# Designing a helical minibinder against Q9ZU90

This site on the target, the protein with UniProt accession Q9ZU90, posed a problem of mixed chemistry. Its helices displayed aliphatic and aromatic side chains, with serines, glutamates and arginines set among them. A binder had to cover the greasy surface while leaving the polar groups with either water or a suitable partner.

Target sequence: MKTELEEEEEEEWRSVHEVLLIVLPYLHSLFELLSMIRVSRSLRDAIRDETALWTKLVIEPPLSSRLTDDILSEFSSKSAGKLKTLILRQCLMVTNKGLRRVVDANPLITKIIVPGCSGLTPEGIMECVESLSKNNHKLETLHINGVNGFTKQHLSALYTYLSSEGTIDLEVCPKCDEVRMIPSCSRESCNQKQRKCRGCWLCIPRCAECAVCLVGSDTESQEAACGNDDVLCLECWLVLPKCRFCNKPYCTNHSSRRHEIAITDAASRPSFECEACYYRAGTNPYEVDYQI

Starting sequence of the 100-residue minibinder: TDQERINDYQQEANELQDEGNYDLAVLLFFLAILISREHNDKTMVAQIYNRLATLFSQMGNHFLAIYWYFLALDVATELGDEEMIQDVRDELERIKSQHE

All the structures and effects on binding described here came from computational prediction, and none was measured at the bench. A script chose the mutations, and each variant was built on and compared with the template, meaning the best design up to that point.

In the starting model, binder helix 2 lay along a hydrophobic strip formed by target V16, V19, L20, V23 and M36. Helices 3 and 4 covered target F31, S35, R38 and V39, and helix 5 reached target P270.

## Helices 3 and 4 over target V39 and F31

Variant 1 combined M59F in helix 3 with Y67F in helix 4 and was predicted to bind worse, so the starting design remained the template. Binder M59 had rested on target V39, and Y67 against target F31 and P62. The variant could not be placed reliably on the target, leaving no new contacts to interpret. A rigid ring at position 59 may have fitted poorly, or the tyrosine hydroxyl may have been missed, but the two effects could not be separated.

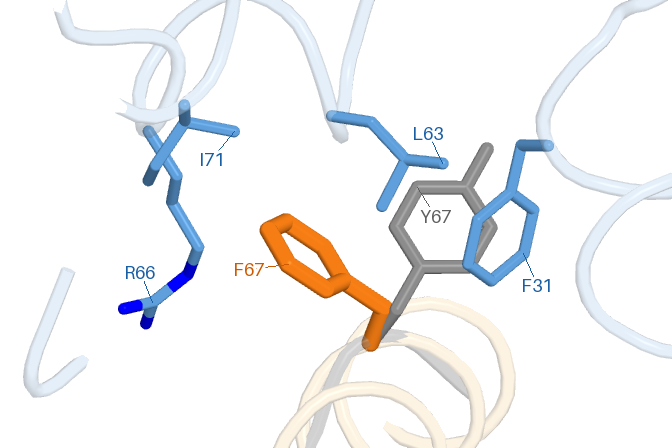
Y67F near target F31, L63, R66 and I71, with the old binder laid onto the new pose, the old side chain gray, the new one orange and target residues blue. Throughout, dashed lines are the polar contacts of just the one model drawn; a bond that most other predictions lack is treated as absent in the text.

## Helix 2 along the hydrophobic strip

Variant 2 carried D23E and L34F, both in helix 2, and was expected to enhance affinity. Binder D23 had touched target V16 and hydrogen-bonded to S40. The glutamate, longer by a methylene, kept both interactions and also reached target V39 and L43. Farther along, binder F34 retained the leucine's contact with target Y26 and spread onto target V23 and L27, although binder F30 lost touch with the latter. Both larger side chains plausibly buried more nonpolar surface, and the pair entered the template together.

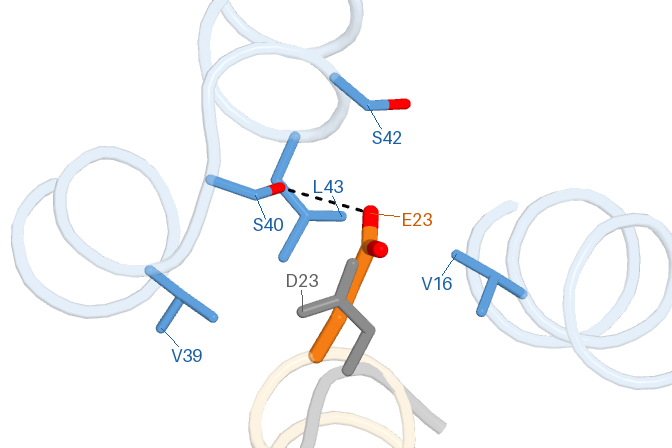
D23E with target V16, V39, S40, S42 and L43.

## Around target R38 and P270

Variant 3 paired N61E, in the loop before helix 4, with E82Q in helix 5, and predicted binding was essentially unchanged. Binder N61 had only grazed target R38, whereas E61 lay against it and formed a salt bridge. Binder Q82 stayed on target P270 and added a hydrogen bond to the backbone of S271. Such polar interactions may do little more than repay the cost of displacing water. The template was kept.

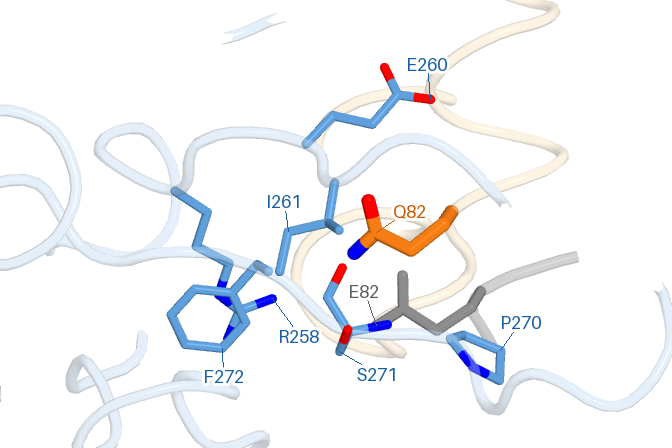
E82Q among target R258, E260, I261, P270, S271 and F272.

Variant 4, with L28M, L64F and E82Q, was favored by the calculation and became the template. In helix 4, binder L64 had contacted target F31 and R38, and the phenylalanine extended this patch to target L34 and S35. In helix 2, M28 made no lasting contact where the leucine had brushed target V19, while Q82 simply remained on target P270. Fuller packing by F64 was the most plausible explanation, although no variant tested it alone.

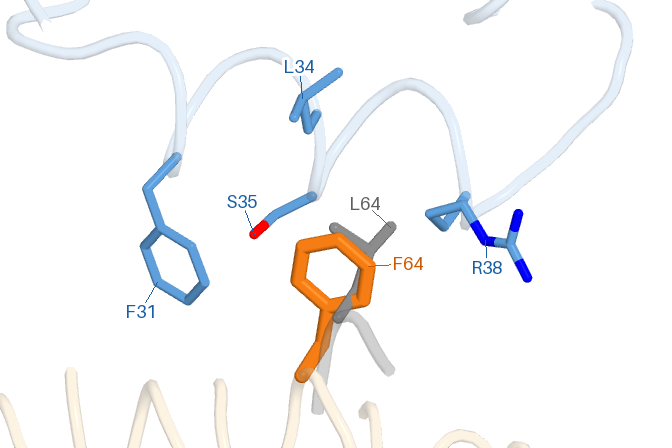
L64F with target F31, L34, S35 and R38.

Variant 5 introduced N61E and Q86L, a combination predicted, with some doubt, to weaken binding. Binder E61 again turned a glancing contact with target R38 into a salt bridge, while position 86 in helix 5 had no stable partner before or after. Elsewhere, binder Y67 gained a hydrogen bond to target R66, but binder L27, F63 and T77 lost their packing against target M36, R66 and R258, respectively. These mixed changes identified no clear cause, and the variant was set aside.

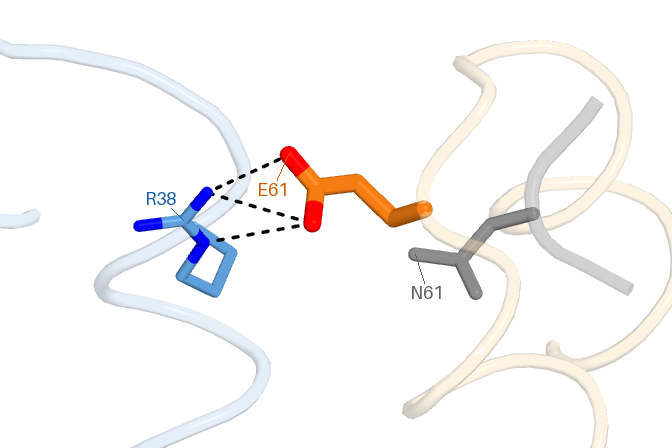
N61E beside target R38.

Variant 6 joined I35R to N61E and was predicted to be harmless, though no improvement. In helix 2, binder I35 had made no consistent contact, whereas the arginine hydrogen-bonded to target Y26. Binder E61 paired with target R38 as before. Lost packing of binder L27 on target M36 and binder L31 on target V23 may have offset these polar gains. The template did not change.

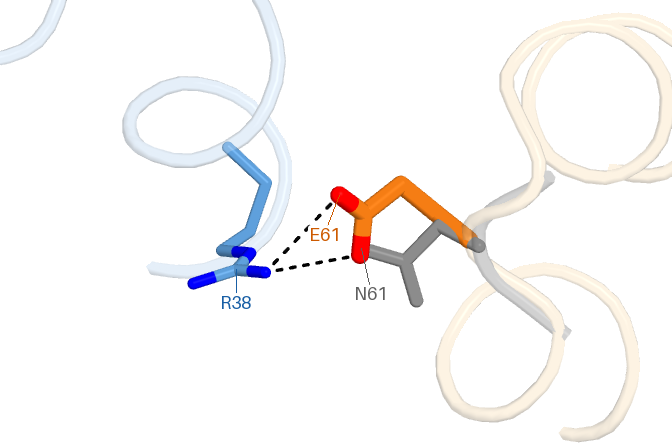
N61E and target R38, with the old binder superposed on the new pose.

## Helix 4 and the edges of the interface

Variant 7, carrying Q10M and L71F, was neither favored nor disfavored by the calculation and was not retained. Position 10 in helix 1 held no steady contact as either residue. In helix 4, F71 leaned on target F31 as the leucine had, but the binder shifted, and its W68 lost a hydrogen bond to target S35 while its D8 gained a salt bridge to target K2. The larger ring brought no evident benefit in this combination.

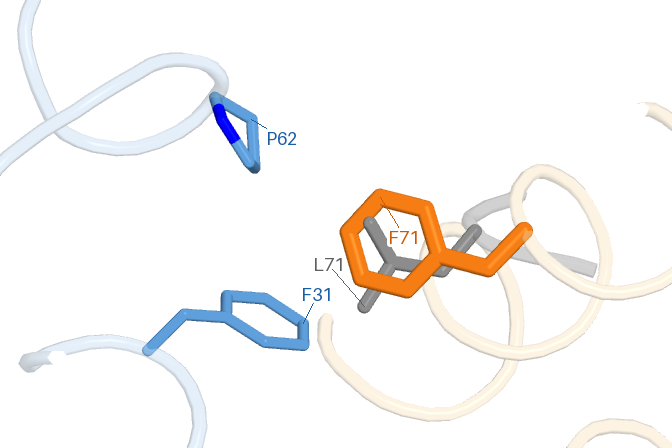
L71F with target F31 and P62.

Variant 8 made the single charge reversal D87K in helix 5, which was expected to leave affinity about the same. Neither side chain engaged the target consistently, which probably explained the indifference to charge here. The template kept its aspartate.

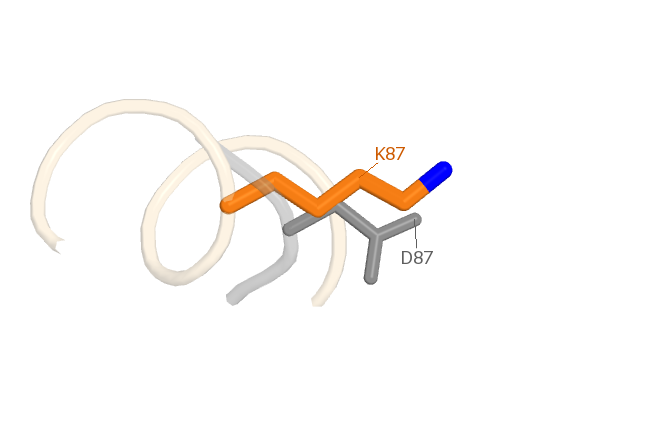
D87K, with no target residue near enough to be drawn.

Variant 9 combined N61E with F70Q and was predicted to strengthen binding, so both were carried forward. Binder E61 made its familiar salt bridge with target R38. In helix 4, F70 had lacked a stable target partner, Q70 just grazed target P62, and nearby Y67 gained packing against target R66. Since N61E had brought no net gain in other combinations, replacing the phenylalanine may have helped helix 4 settle. Neither mutation was tested alone, however, and they may have worked together.

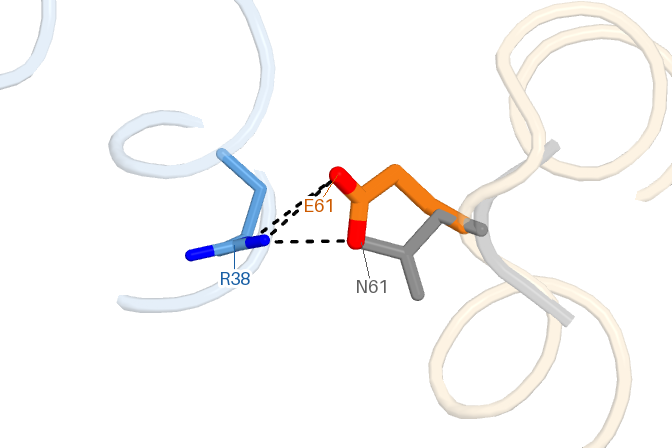
N61E next to target R38, with the old binder overlaid on the new pose.

## Around target R66, V39 and M36

Variant 10, with Y67W and I85F, was expected to reduce affinity and was dropped. Binder Y67 had contacted target F31, P62, L63 and R66, with a hydrogen bond to the arginine. The tryptophan kept only target F31 and P62, while position 85 in helix 5 stayed against target E260. Binder L24 and L27 also lost some hydrophobic packing. The bulky indole may have both given up the link to target R66 and disturbed the wider fit, though a cost from I85F could not be excluded.

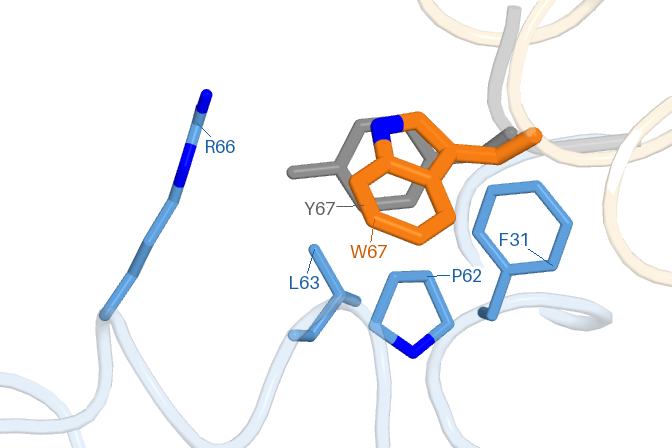
Y67W with target F31, P62, L63 and R66.

Variant 11 contained only F63E, in helix 4, and was predicted to bind about as well as the template, which stayed in place. The phenylalanine had lain against target R66, and the glutamate formed a salt bridge with it instead. Arginine can partner either an aromatic ring or a carboxylate, and here the exchange appeared roughly even.

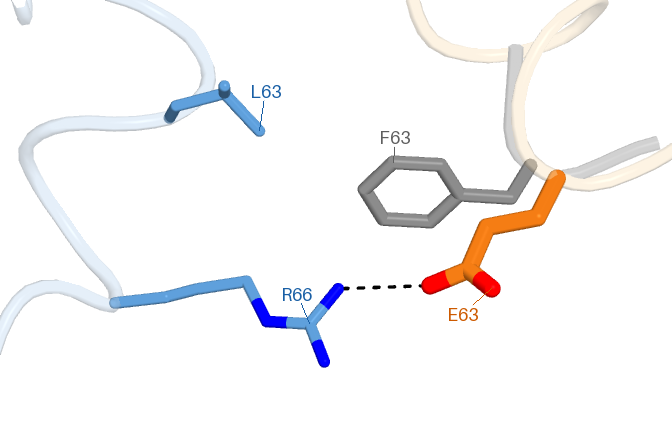
F63E with target L63 and R66.

Variant 12 made the mutation M59L in helix 3, which was predicted to be harmless but offered no gain and was not adopted. Leucine covered target V39 as methionine had, suggesting that either medium-sized nonpolar side chain could serve.

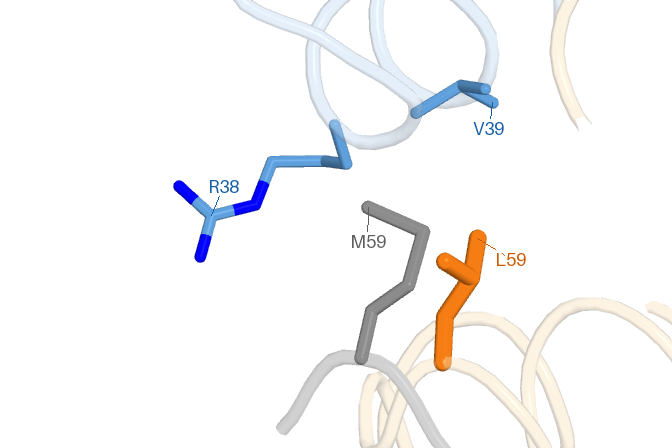
M59L with target R38 and V39.

Variant 13 brought together E15F, L27M and Y67E, with no appreciable change in expected affinity, so the template was retained. Position 15 in helix 1 still had no regular target partner. In helix 2, M27 reproduced the leucine's contacts with target V16, V19, L20, V23, M36 and L43. Binder E67 lost target L63 but kept F31 and P62, and it formed a salt bridge with target R66. Unlike phenylalanine or tryptophan, glutamate offered the arginine an oxygen, as tyrosine did, which may explain why it was tolerated.

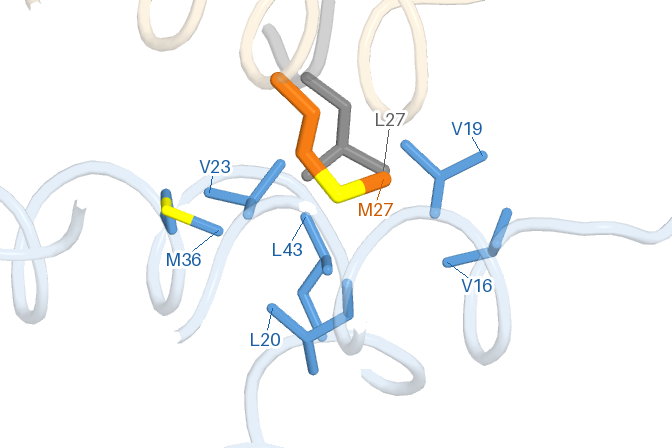
L27M among target V16, V19, L20, V23, M36 and L43.

## Helix 1 and the target's N-terminus

Variant 14 introduced R5E in helix 1 and was neutral in the calculation, leaving the template as it was. The arginine had made no persistent contact, whereas the glutamate touched target M1 and hydrogen-bonded to the backbone of K2. Binder L24 and L27 meanwhile lost contact with target V16. Chain ends are often mobile, so the new interactions may have been worth little.

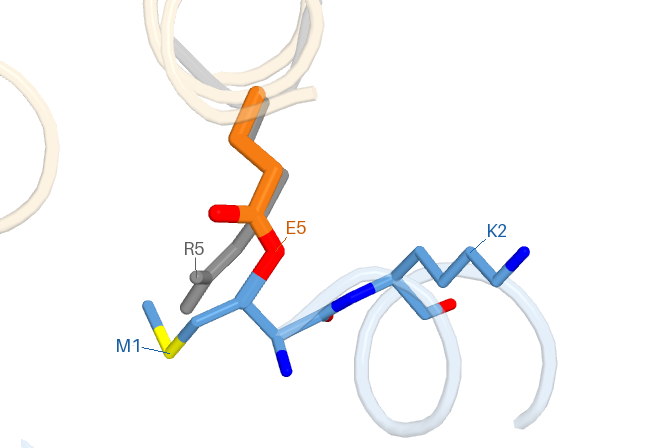
R5E with target M1 and K2.

## The interface as a whole

The best design was variant 9, which was predicted to bind far better than the start. It had accumulated D23E, L28M, L34F, N61E, L64F, F70Q and E82Q.

Final sequence: TDQERINDYQQEANELQDEGNYELAVLMFFLAIFISREHNDKTMVAQIYNRLATLFSQMGEHFFAIYWYQLALDVATELGDQEMIQDVRDELERIKSQHE

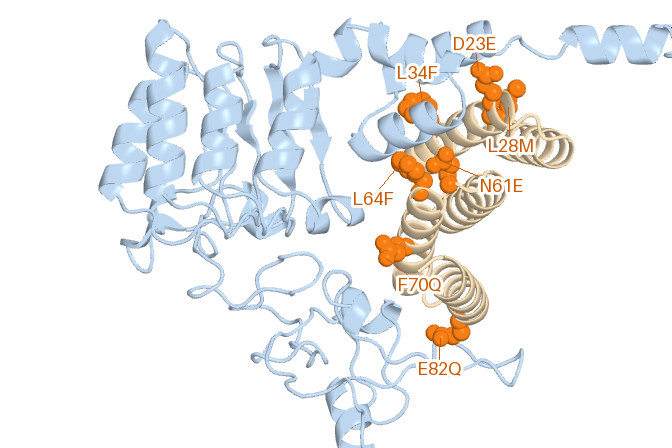
The whole final complex, with the target pale blue, the binder pale orange and the side chains that differ from the start shown as orange spheres.

The predictions favored a nonpolar face on binder helix 2, where L24, V26, L27, F30, L31 and F34 covered the target's hydrophobic strip and its surroundings. Polar binder residues flanked that face, with E23 hydrogen-bonding to target S40 and R37 pairing with target E32. Binder F56 and M59 covered target V39, while F64, W68 and L71 gathered around target F31. Methionine at position 27 and leucine at 59 were tolerated.

At the rim, the favored design placed binder E61 against target R38 and Q82 by target P270 and S271, and had glutamine at position 70, although each was supported only in combination. Position 67 appeared to need a side chain that could pack against target F31 and P62 while offering an oxygen to R66. The calculations argued for avoiding phenylalanine or tryptophan there, with the caveat that both came with another mutation. They also gave little reason to add peripheral polar contacts at the expense of packing along helix 2.